# A minibinder for a plant peptidyl-prolyl cis-trans isomerase

Our target is a peptidyl-prolyl cis-trans isomerase from Mesangiospermae.

Here is its sequence: MGKDSKAKDSGAKGKGKQAAGGSEDGASKGKGKGGKGDGLGTCTYVKARHILCEKQSKINEAYKKLQEGWLDSGDKVPPAEFAKVAAAYSECPSGKKGGDLGWFPRGKMAGPFQEVAFNTPVGVTSAPFKSTHGYHIILSEGRKN

And here is the binder we start from: SRQEEWQEALFLYTNHLDRLKEERGTREEYEDFLRFMRKIRRKAREYGISLELRRKIQELIEEIERVIRQ

A model of the two together, with the target as the first chain:
Amino acid sequence: MGKDSKAKDSGAKGKGKQAAGGSEDGASKGKGKGGKGDGLGTCTYVKARHILCEKQSKINEAYKKLQEGWLDSGDKVPPAEFAKVAAAYSECPSGKKGGDLGWFPRGKMAGPFQEVAFNTPVGVTSAPFKSTHGYHIILSEGRKN
Amino acid sequence: SRQEEWQEALFLYTNHLDRLKEERGTREEYEDFLRFMRKIRRKAREYGISLELRRKIQELIEEIERVIRQ
Repeated sequence: MGKDSKAKDSGAKGKGKQAAGGSEDGASKGKGKGGKGDGLGTCTYVKARHILCEKQSKINEAYKKLQEGWLDSGDKVPPAEFAKVAAAYSECPSGKKGGDLGWFPRGKMAGPFQEVAFNTPVGVTSAPFKSTHGYHIILSEGRKN
Repeated sequence: SRQEEWQEALFLYTNHLDRLKEERGTREEYEDFLRFMRKIRRKAREYGISLELRRKIQELIEEIERVIRQ
């Protein structure tokens, strides 16, 4: 029974400590107002492709194809090549259309799929991630409001 | 939670149906989707998700069946 309501190690240090030479100027609160890199959180729709596999070993094979072709060299995966891997590996019906999901809105989901889809920059392919339905890889193709 | 993830998946499946209709999907595409959704229905029963979500899955299946019969 312990008391384990402690959960917070956001690690994100927002240490608002002024430096020792701190000149104090009454309006110095510009602590980051929005996450950087995560300005992606302002869009309300994304366009994406995905690959879905029930087994981890299968999604890892798909990912290895993407790594060997592009990601290991620091390149983005071209959508047409992602589509070929999706057609070969994905167990979702969208796989027959290259994994294409089209445009879909934020706010109807709270699970890991929405989190990855809306936080993956356009052109970037995510690493594999798990959901209750298996394992996914997402390629972001667009964002809009 | 597991229920939230099932709601997320159901939204994605509903979106897929809407796209098939908008893009005039082929009968084969609808039949493949129906087979997939029937597997999803079986998993939903095995996982014991809420009756409300299971009814929504069944409604989606019935709509796909209606499209195929046209």

Every structure and binding effect I describe is a prediction, and nothing has been measured.

## R19→F

We begin on the binder's first helix with R19→F. In the prediction, this mutant seems to bind about as strongly as the starting design, our first incumbent.

The arginine forms a salt bridge with target D100 and lies against target L101 and G102. Phenylalanine keeps only the G102 contact, while binder F11 shifts from target K108 and M109 to R106 and G107. So the salt bridge appears dispensable in this setting, but with nothing gained, we keep R19.

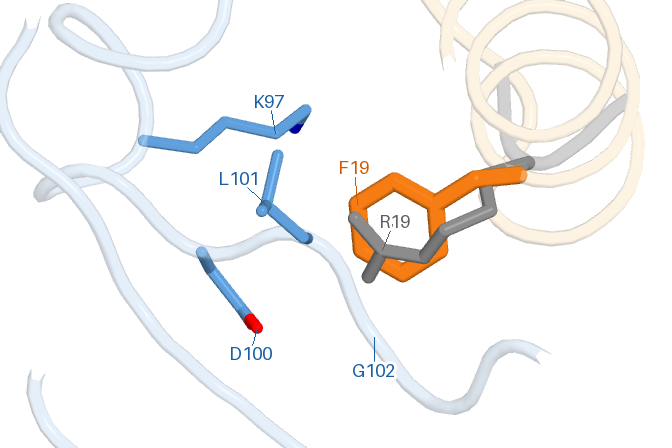
Here is R19→F, with the old side chain in gray, the new one in orange, and target K97, D100, L101 and G102 in blue. Here and below, any dashes link polar atoms that lie close in one sampled model; only those that persist from model to model count as bonds in the text.

## W6→H

Near the start of that helix comes W6→H. Judged against the incumbent, its predicted hold on the target is neither firmer nor looser.

Tryptophan rests on the target's loop residues T132 and H133. The mutant cannot be placed reliably, so I can't tell you whether histidine's smaller ring does the same. The incumbent stands.

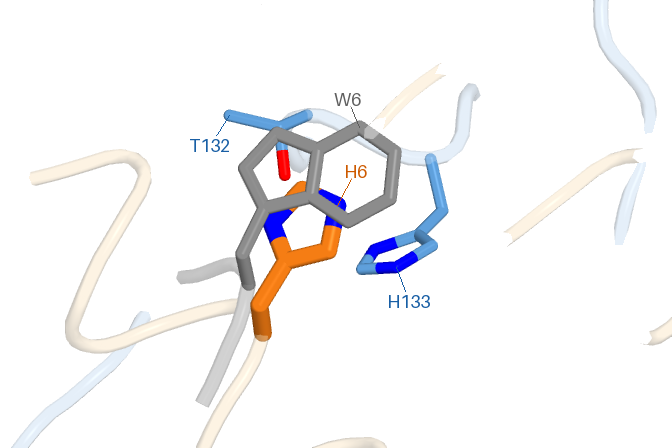
W6→H is shown beside target T132 and H133.

## W6→F

At the same position, take W6→F. Computed engagement of the target intensifies, and this mutant becomes the incumbent.

Phenylalanine lies against target T132 and H133, just as tryptophan does. Elsewhere, binder R2 reaches target T132 and binder Y13 reaches target C92, while binder E8 and N15 lose hydrogen bonds to the target backbone at F113 and L101, respectively. Perhaps the compact, nonpolar ring lets the helix settle more comfortably against the loop.

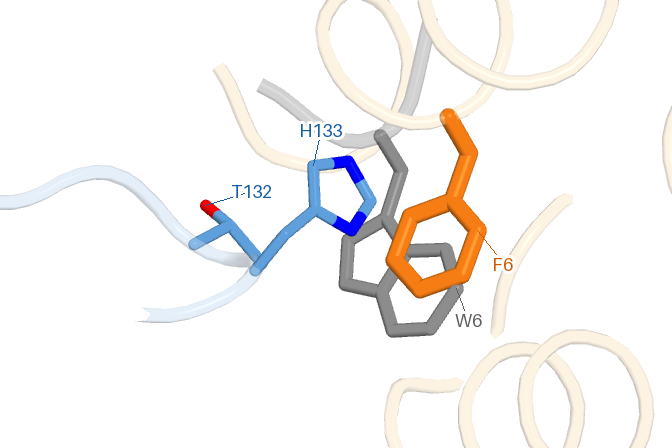
Here you see W6→F with target T132 and H133.

## R19→P

With F6 in place, we try R19→P. This mutant is predicted to bind far less strongly than the incumbent.

In the incumbent, R19 pairs with the charge of target D100 and hydrogen-bonds to its backbone. Proline can do neither, and it lacks the amide hydrogen that a helix relies on. A distorted helix is a reasonable guess, though we have no dependable structure to check.

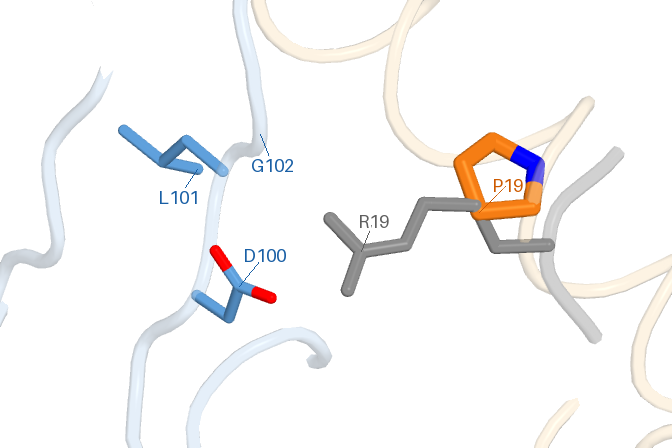
R19→P appears alongside target D100, L101 and G102.

## E29→I

On the binder's second helix, we have E29→I. Set against the incumbent, its modelled grip is about the same.

The glutamate's salt bridge with target K97 gives way to isoleucine packing against that lysine, which has a long hydrocarbon stem. Binder N15 gains a hydrogen bond to the backbone of target W103, and binder F11 picks up target R106 and G107, but binder H16 leaves target P93. These trades may cancel, and E29 stays.

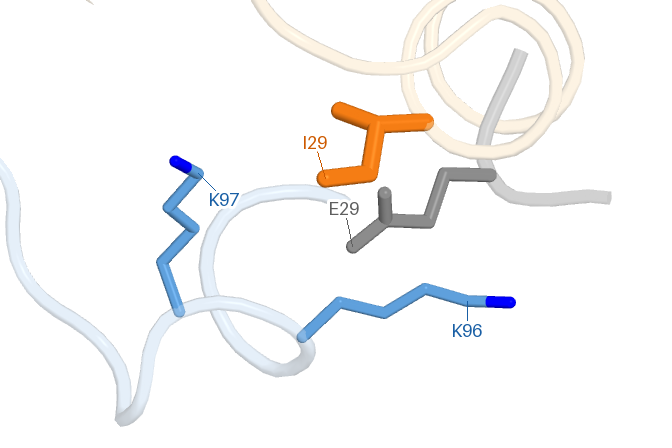
This view shows E29→I with target K96 and K97.

## E8→K

Back on the first helix, E8→K reverses a charge. Predicted engagement wanes sharply.

The glutamate sits against target M109 and F113, near the beginning of a target helix, where exposed backbone amides generally welcome negative charge. Lysine would plausibly suit that spot poorly, but the mutant's placement is too uncertain to confirm this.

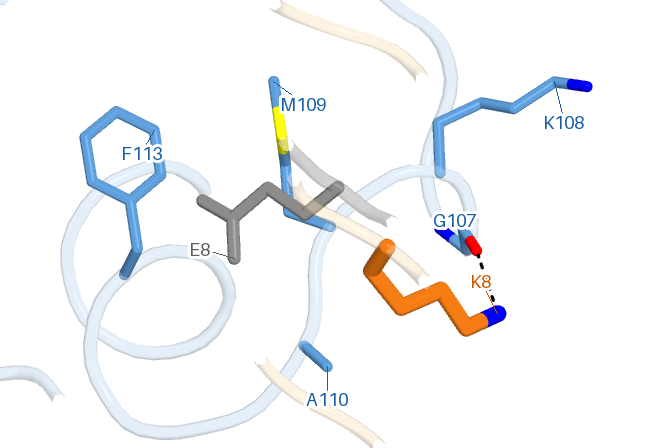
E8→K is drawn with target G107, K108, M109, A110 and F113.

## E5→I

One turn earlier comes E5→I. By the computation, this mutant seems to bind far more weakly than the incumbent.

Binder E5 nestles against target P112, S131 and T132. It hydrogen-bonds to the side chain and backbone of T132, and its own backbone bonds to target H133. No trustworthy arrangement emerges for the mutant, but isoleucine's side chain cannot form hydrogen bonds, which is a likely cost.

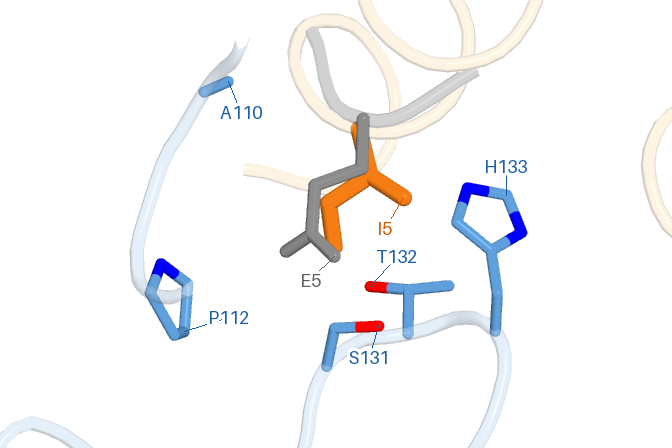
The E5→I mutant is laid onto the incumbent's pose, near target P112, S131, T132 and H133.

## E5→S

Now consider E5→S. Next to the incumbent, its expected hold is looser.

Serine keeps the hydrogen bonds and packing with target T132, but the contacts with target P112, S131 and H133 disappear. Binder E8 regains its bond to the backbone of target F113. I read the loss, milder than with isoleucine, as a hydroxyl doing part of the job without glutamate's reach or charge.

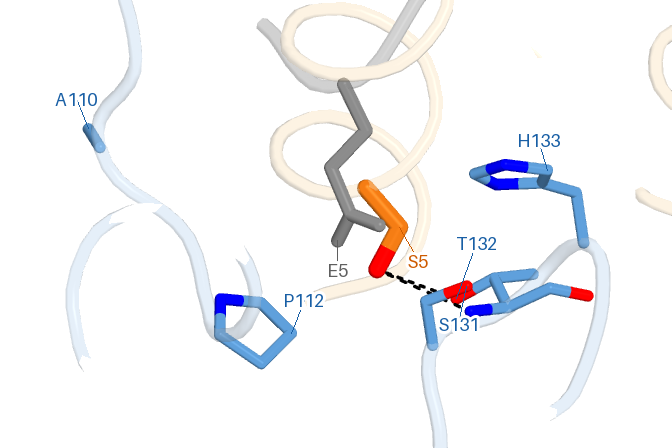
Here is E5→S among target P112, S131, T132 and H133.

## F6→N

Next door, we try F6→N. Modelled engagement of the target weakens.

Where phenylalanine covers target T132 and H133, asparagine finds no lasting partner. Binder R2 also leaves T132, and binder E5 loses its bonds to the T132 backbone and to H133. New contacts from binder L12 to target H50 and binder N15 to target L101 apparently don't compensate. A ring here may help seat its neighbours.

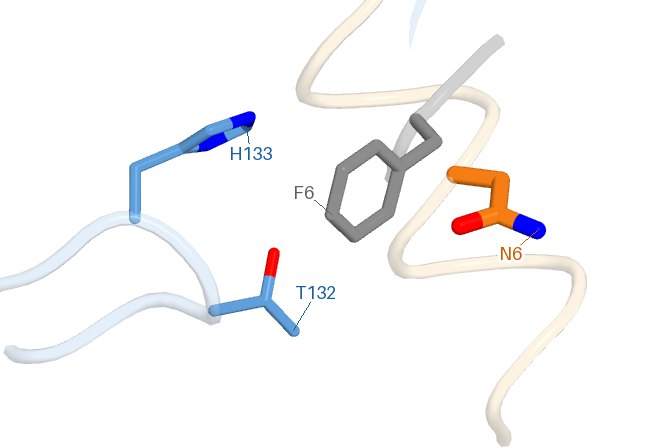
F6→N is pictured with target T132 and H133.

## E5→M

We return to position 5 with E5→M. This mutant is expected to bind much less strongly than the incumbent.

Methionine has roughly glutamate's length but cannot reproduce its hydrogen bonds with target T132, and where the mutant sits is unresolved. Taken together, isoleucine, serine and methionine suggest that hydrogen bonding matters more here than size.

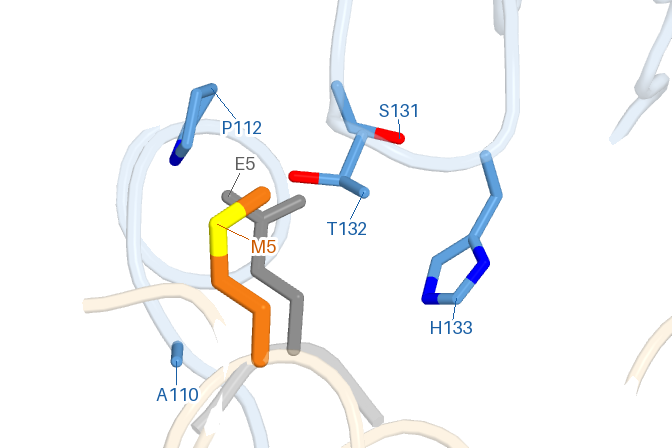
The E5→M mutant is overlaid on the incumbent's pose, with target P112, S131, T132 and H133.

## K39→H

On the second helix comes K39→H. Judged against the incumbent, its computed hold is looser.

The lysine has no consistent target contact, and histidine only grazes target E54. Farther off, binder F11 gains target G107, while binder E5 loses its backbone bond to target H133 and binder Y13 leaves target C92. The cost may be indirect, since the local contacts don't explain it.

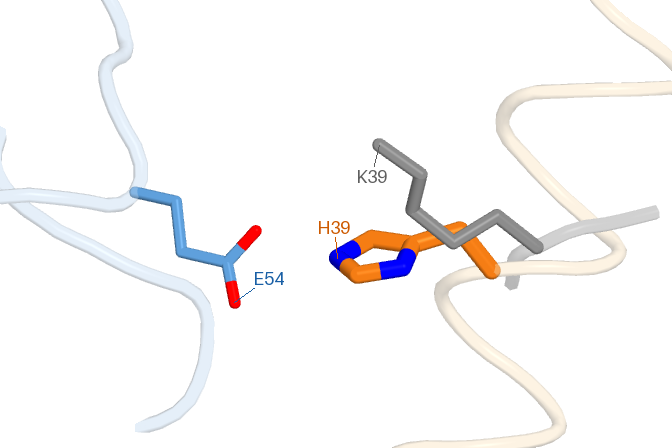
Here you see K39→H and target E54.

## R19→H

Now take R19→H, on the first helix. Engagement is predicted to wane.

Histidine still hydrogen-bonds to target D100, but the salt bridge goes, as does the one between binder E23 and target K97. Binder E8 and N15 gain contacts with target Q114 and W103, respectively. Lost charge pairing may contribute, yet phenylalanine is tolerated here in the starting design, so charge alone is an incomplete explanation.

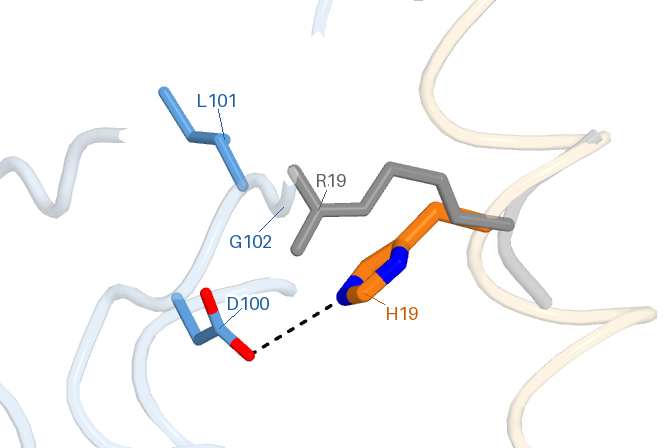
R19→H is shown with the old binder laid onto the new pose, beside target D100, L101 and G102.

## D32→W

D32→W puts a bulky ring on the second helix. In the model, this mutant seems to bind about as strongly as the incumbent.

Aspartate makes a salt bridge with target K96, whereas tryptophan spreads across target E91, C92, P93 and K96. The wider contact may merely repay the lost charge pair, and we keep D32.

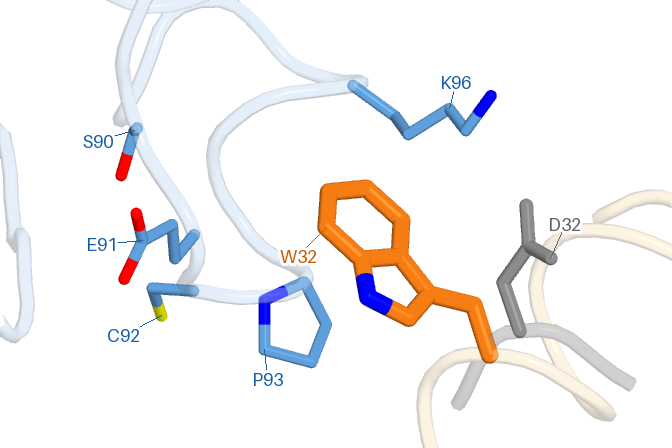
D32→W appears with target S90, E91, C92, P93 and K96.

## R2→Y

At the start of the first helix, we try R2→Y. Compared with the incumbent, its predicted grip is looser.

Both side chains lean on target T132. The mutant even adds contacts, from binder E8 to target Q114 and from binder I40 to target H133, so the contacts leave this loss unexplained.

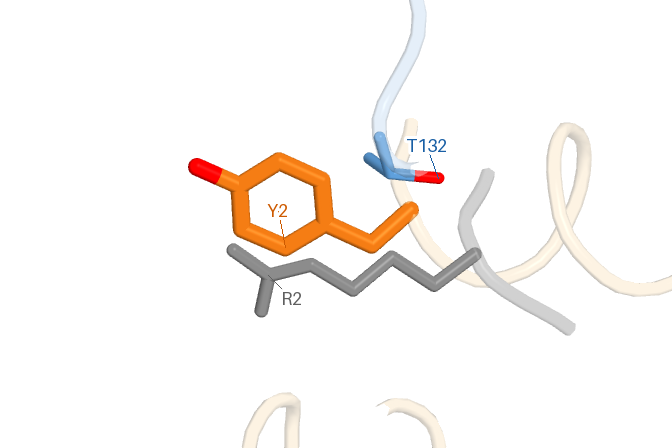
This view shows R2→Y beside target T132.

## E4→G

Two residues along comes E4→G. Computed engagement intensifies greatly, and this mutant, carrying G4 and F6, becomes the incumbent.

Glutamate only brushes target A110, and glycine only brushes target M109, which hardly accounts for the effect. Glycine usually destabilizes a helix, but removing a charged side chain that has no real partner may ease the approach to this target loop.

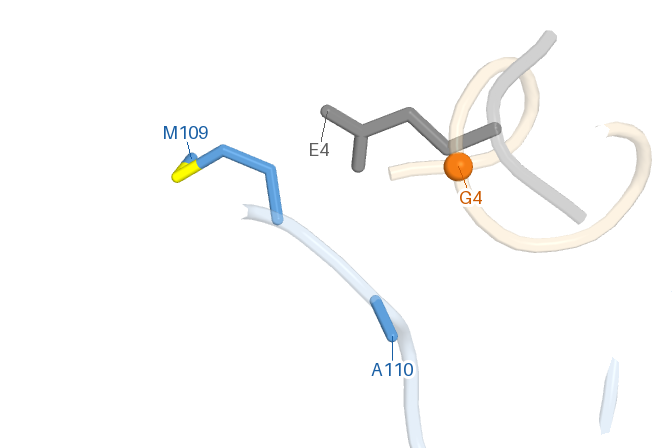
Here is E4→G with target M109 and A110.

## Y13→M

Midway along the first helix, we make Y13→M. This mutant is predicted to bind far more strongly than the incumbent and takes its place, with G4 and F6 retained.

Tyrosine lies against target C92, while methionine lies against target P93. A flexible, nonpolar chain plausibly fits the proline ring better than a rigid aromatic group with a hydroxyl to accommodate.

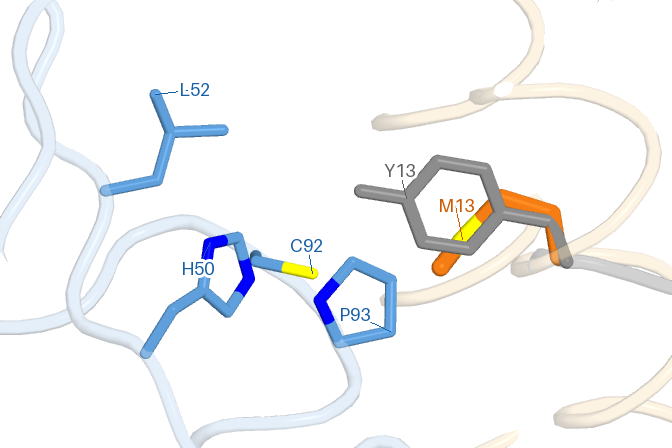
Y13→M is drawn among target H50, L52, C92 and P93.

## Q3→M

Earlier in that helix, consider Q3→M. Against the incumbent, its modelled hold is neither firmer nor looser.

Glutamine and methionine both rest on target M109, and binder E8 gains a hydrogen bond to the backbone of target Q114. Side chains of similar length may serve equally well here, and Q3 stays.

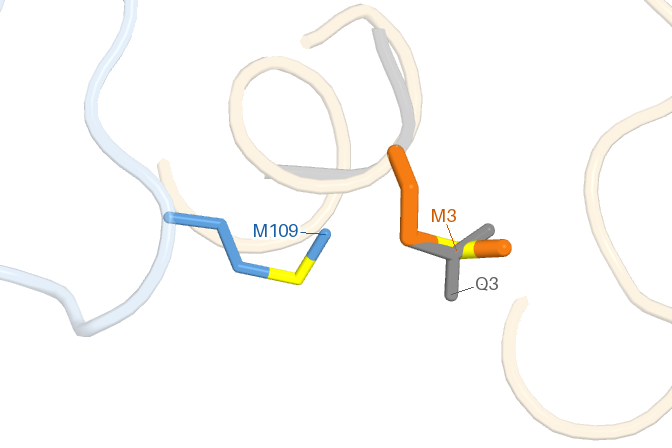
Q3→M is pictured next to target M109.

## E28→I

On the second helix, we try E28→I. Predicted engagement persists essentially unchanged.

Glutamate forms a salt bridge with target K96, which isoleucine scarcely reaches. That bridge may contribute little, as is common when water competes for charged groups. We keep E28.

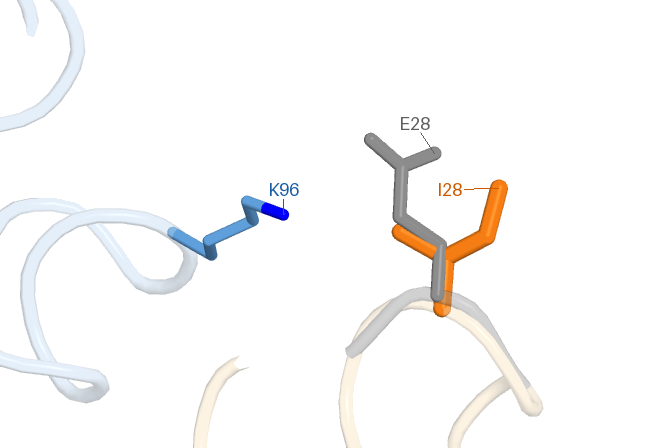
Here you see E28→I with target K96.

## E4→G + W6→F + Y13→M

The best design overall carries E4→G + W6→F + Y13→M. It is predicted to bind far more strongly than the start, and its interface is modelled with confidence.

Here is its sequence: SRQGEFQEALFLMTNHLDRLKEERGTREEYEDFLRFMRKIRRKAREYGISLELRRKIQELIEEIERVIRQ

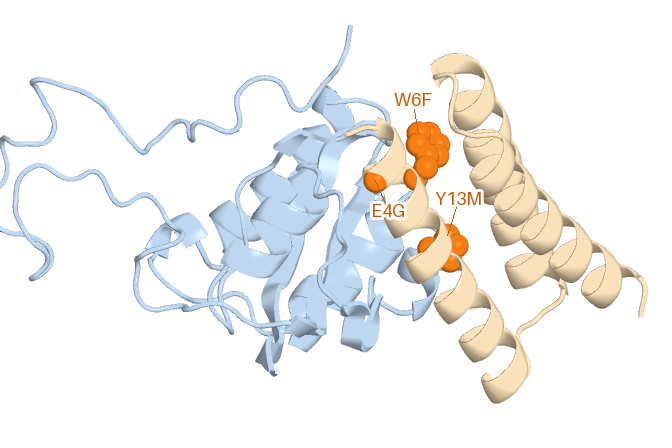
The whole complex shows the target in pale blue and the binder in pale orange, with E4→G + W6→F + Y13→M as orange spheres.

So what does this target want? At its T132 and H133 loop, the predictions favor a hydrogen-bonding glutamate at binder position 5 and phenylalanine at 6. Near target M109 and A110, they prefer glycine to glutamate at binder position 4. Around target P93, they favor methionine at binder position 13, alongside binder H16, F33 and F36. Binder F11 and L12 add nonpolar packing on target F104, though these supporting positions go untested.

Charge pairs with target K96 and K97 look more negotiable, since binder E28, E29 and D32 each tolerate a nonpolar replacement. Facing target D100, arginine remains a sound choice at binder position 19.

In the binder, the predictions argue most strongly against nonpolar side chains at 5, lysine at 8 and proline at 19. They also disfavor tyrosine at 2, serine at 5, asparagine at 6, and histidine at 19 or 39.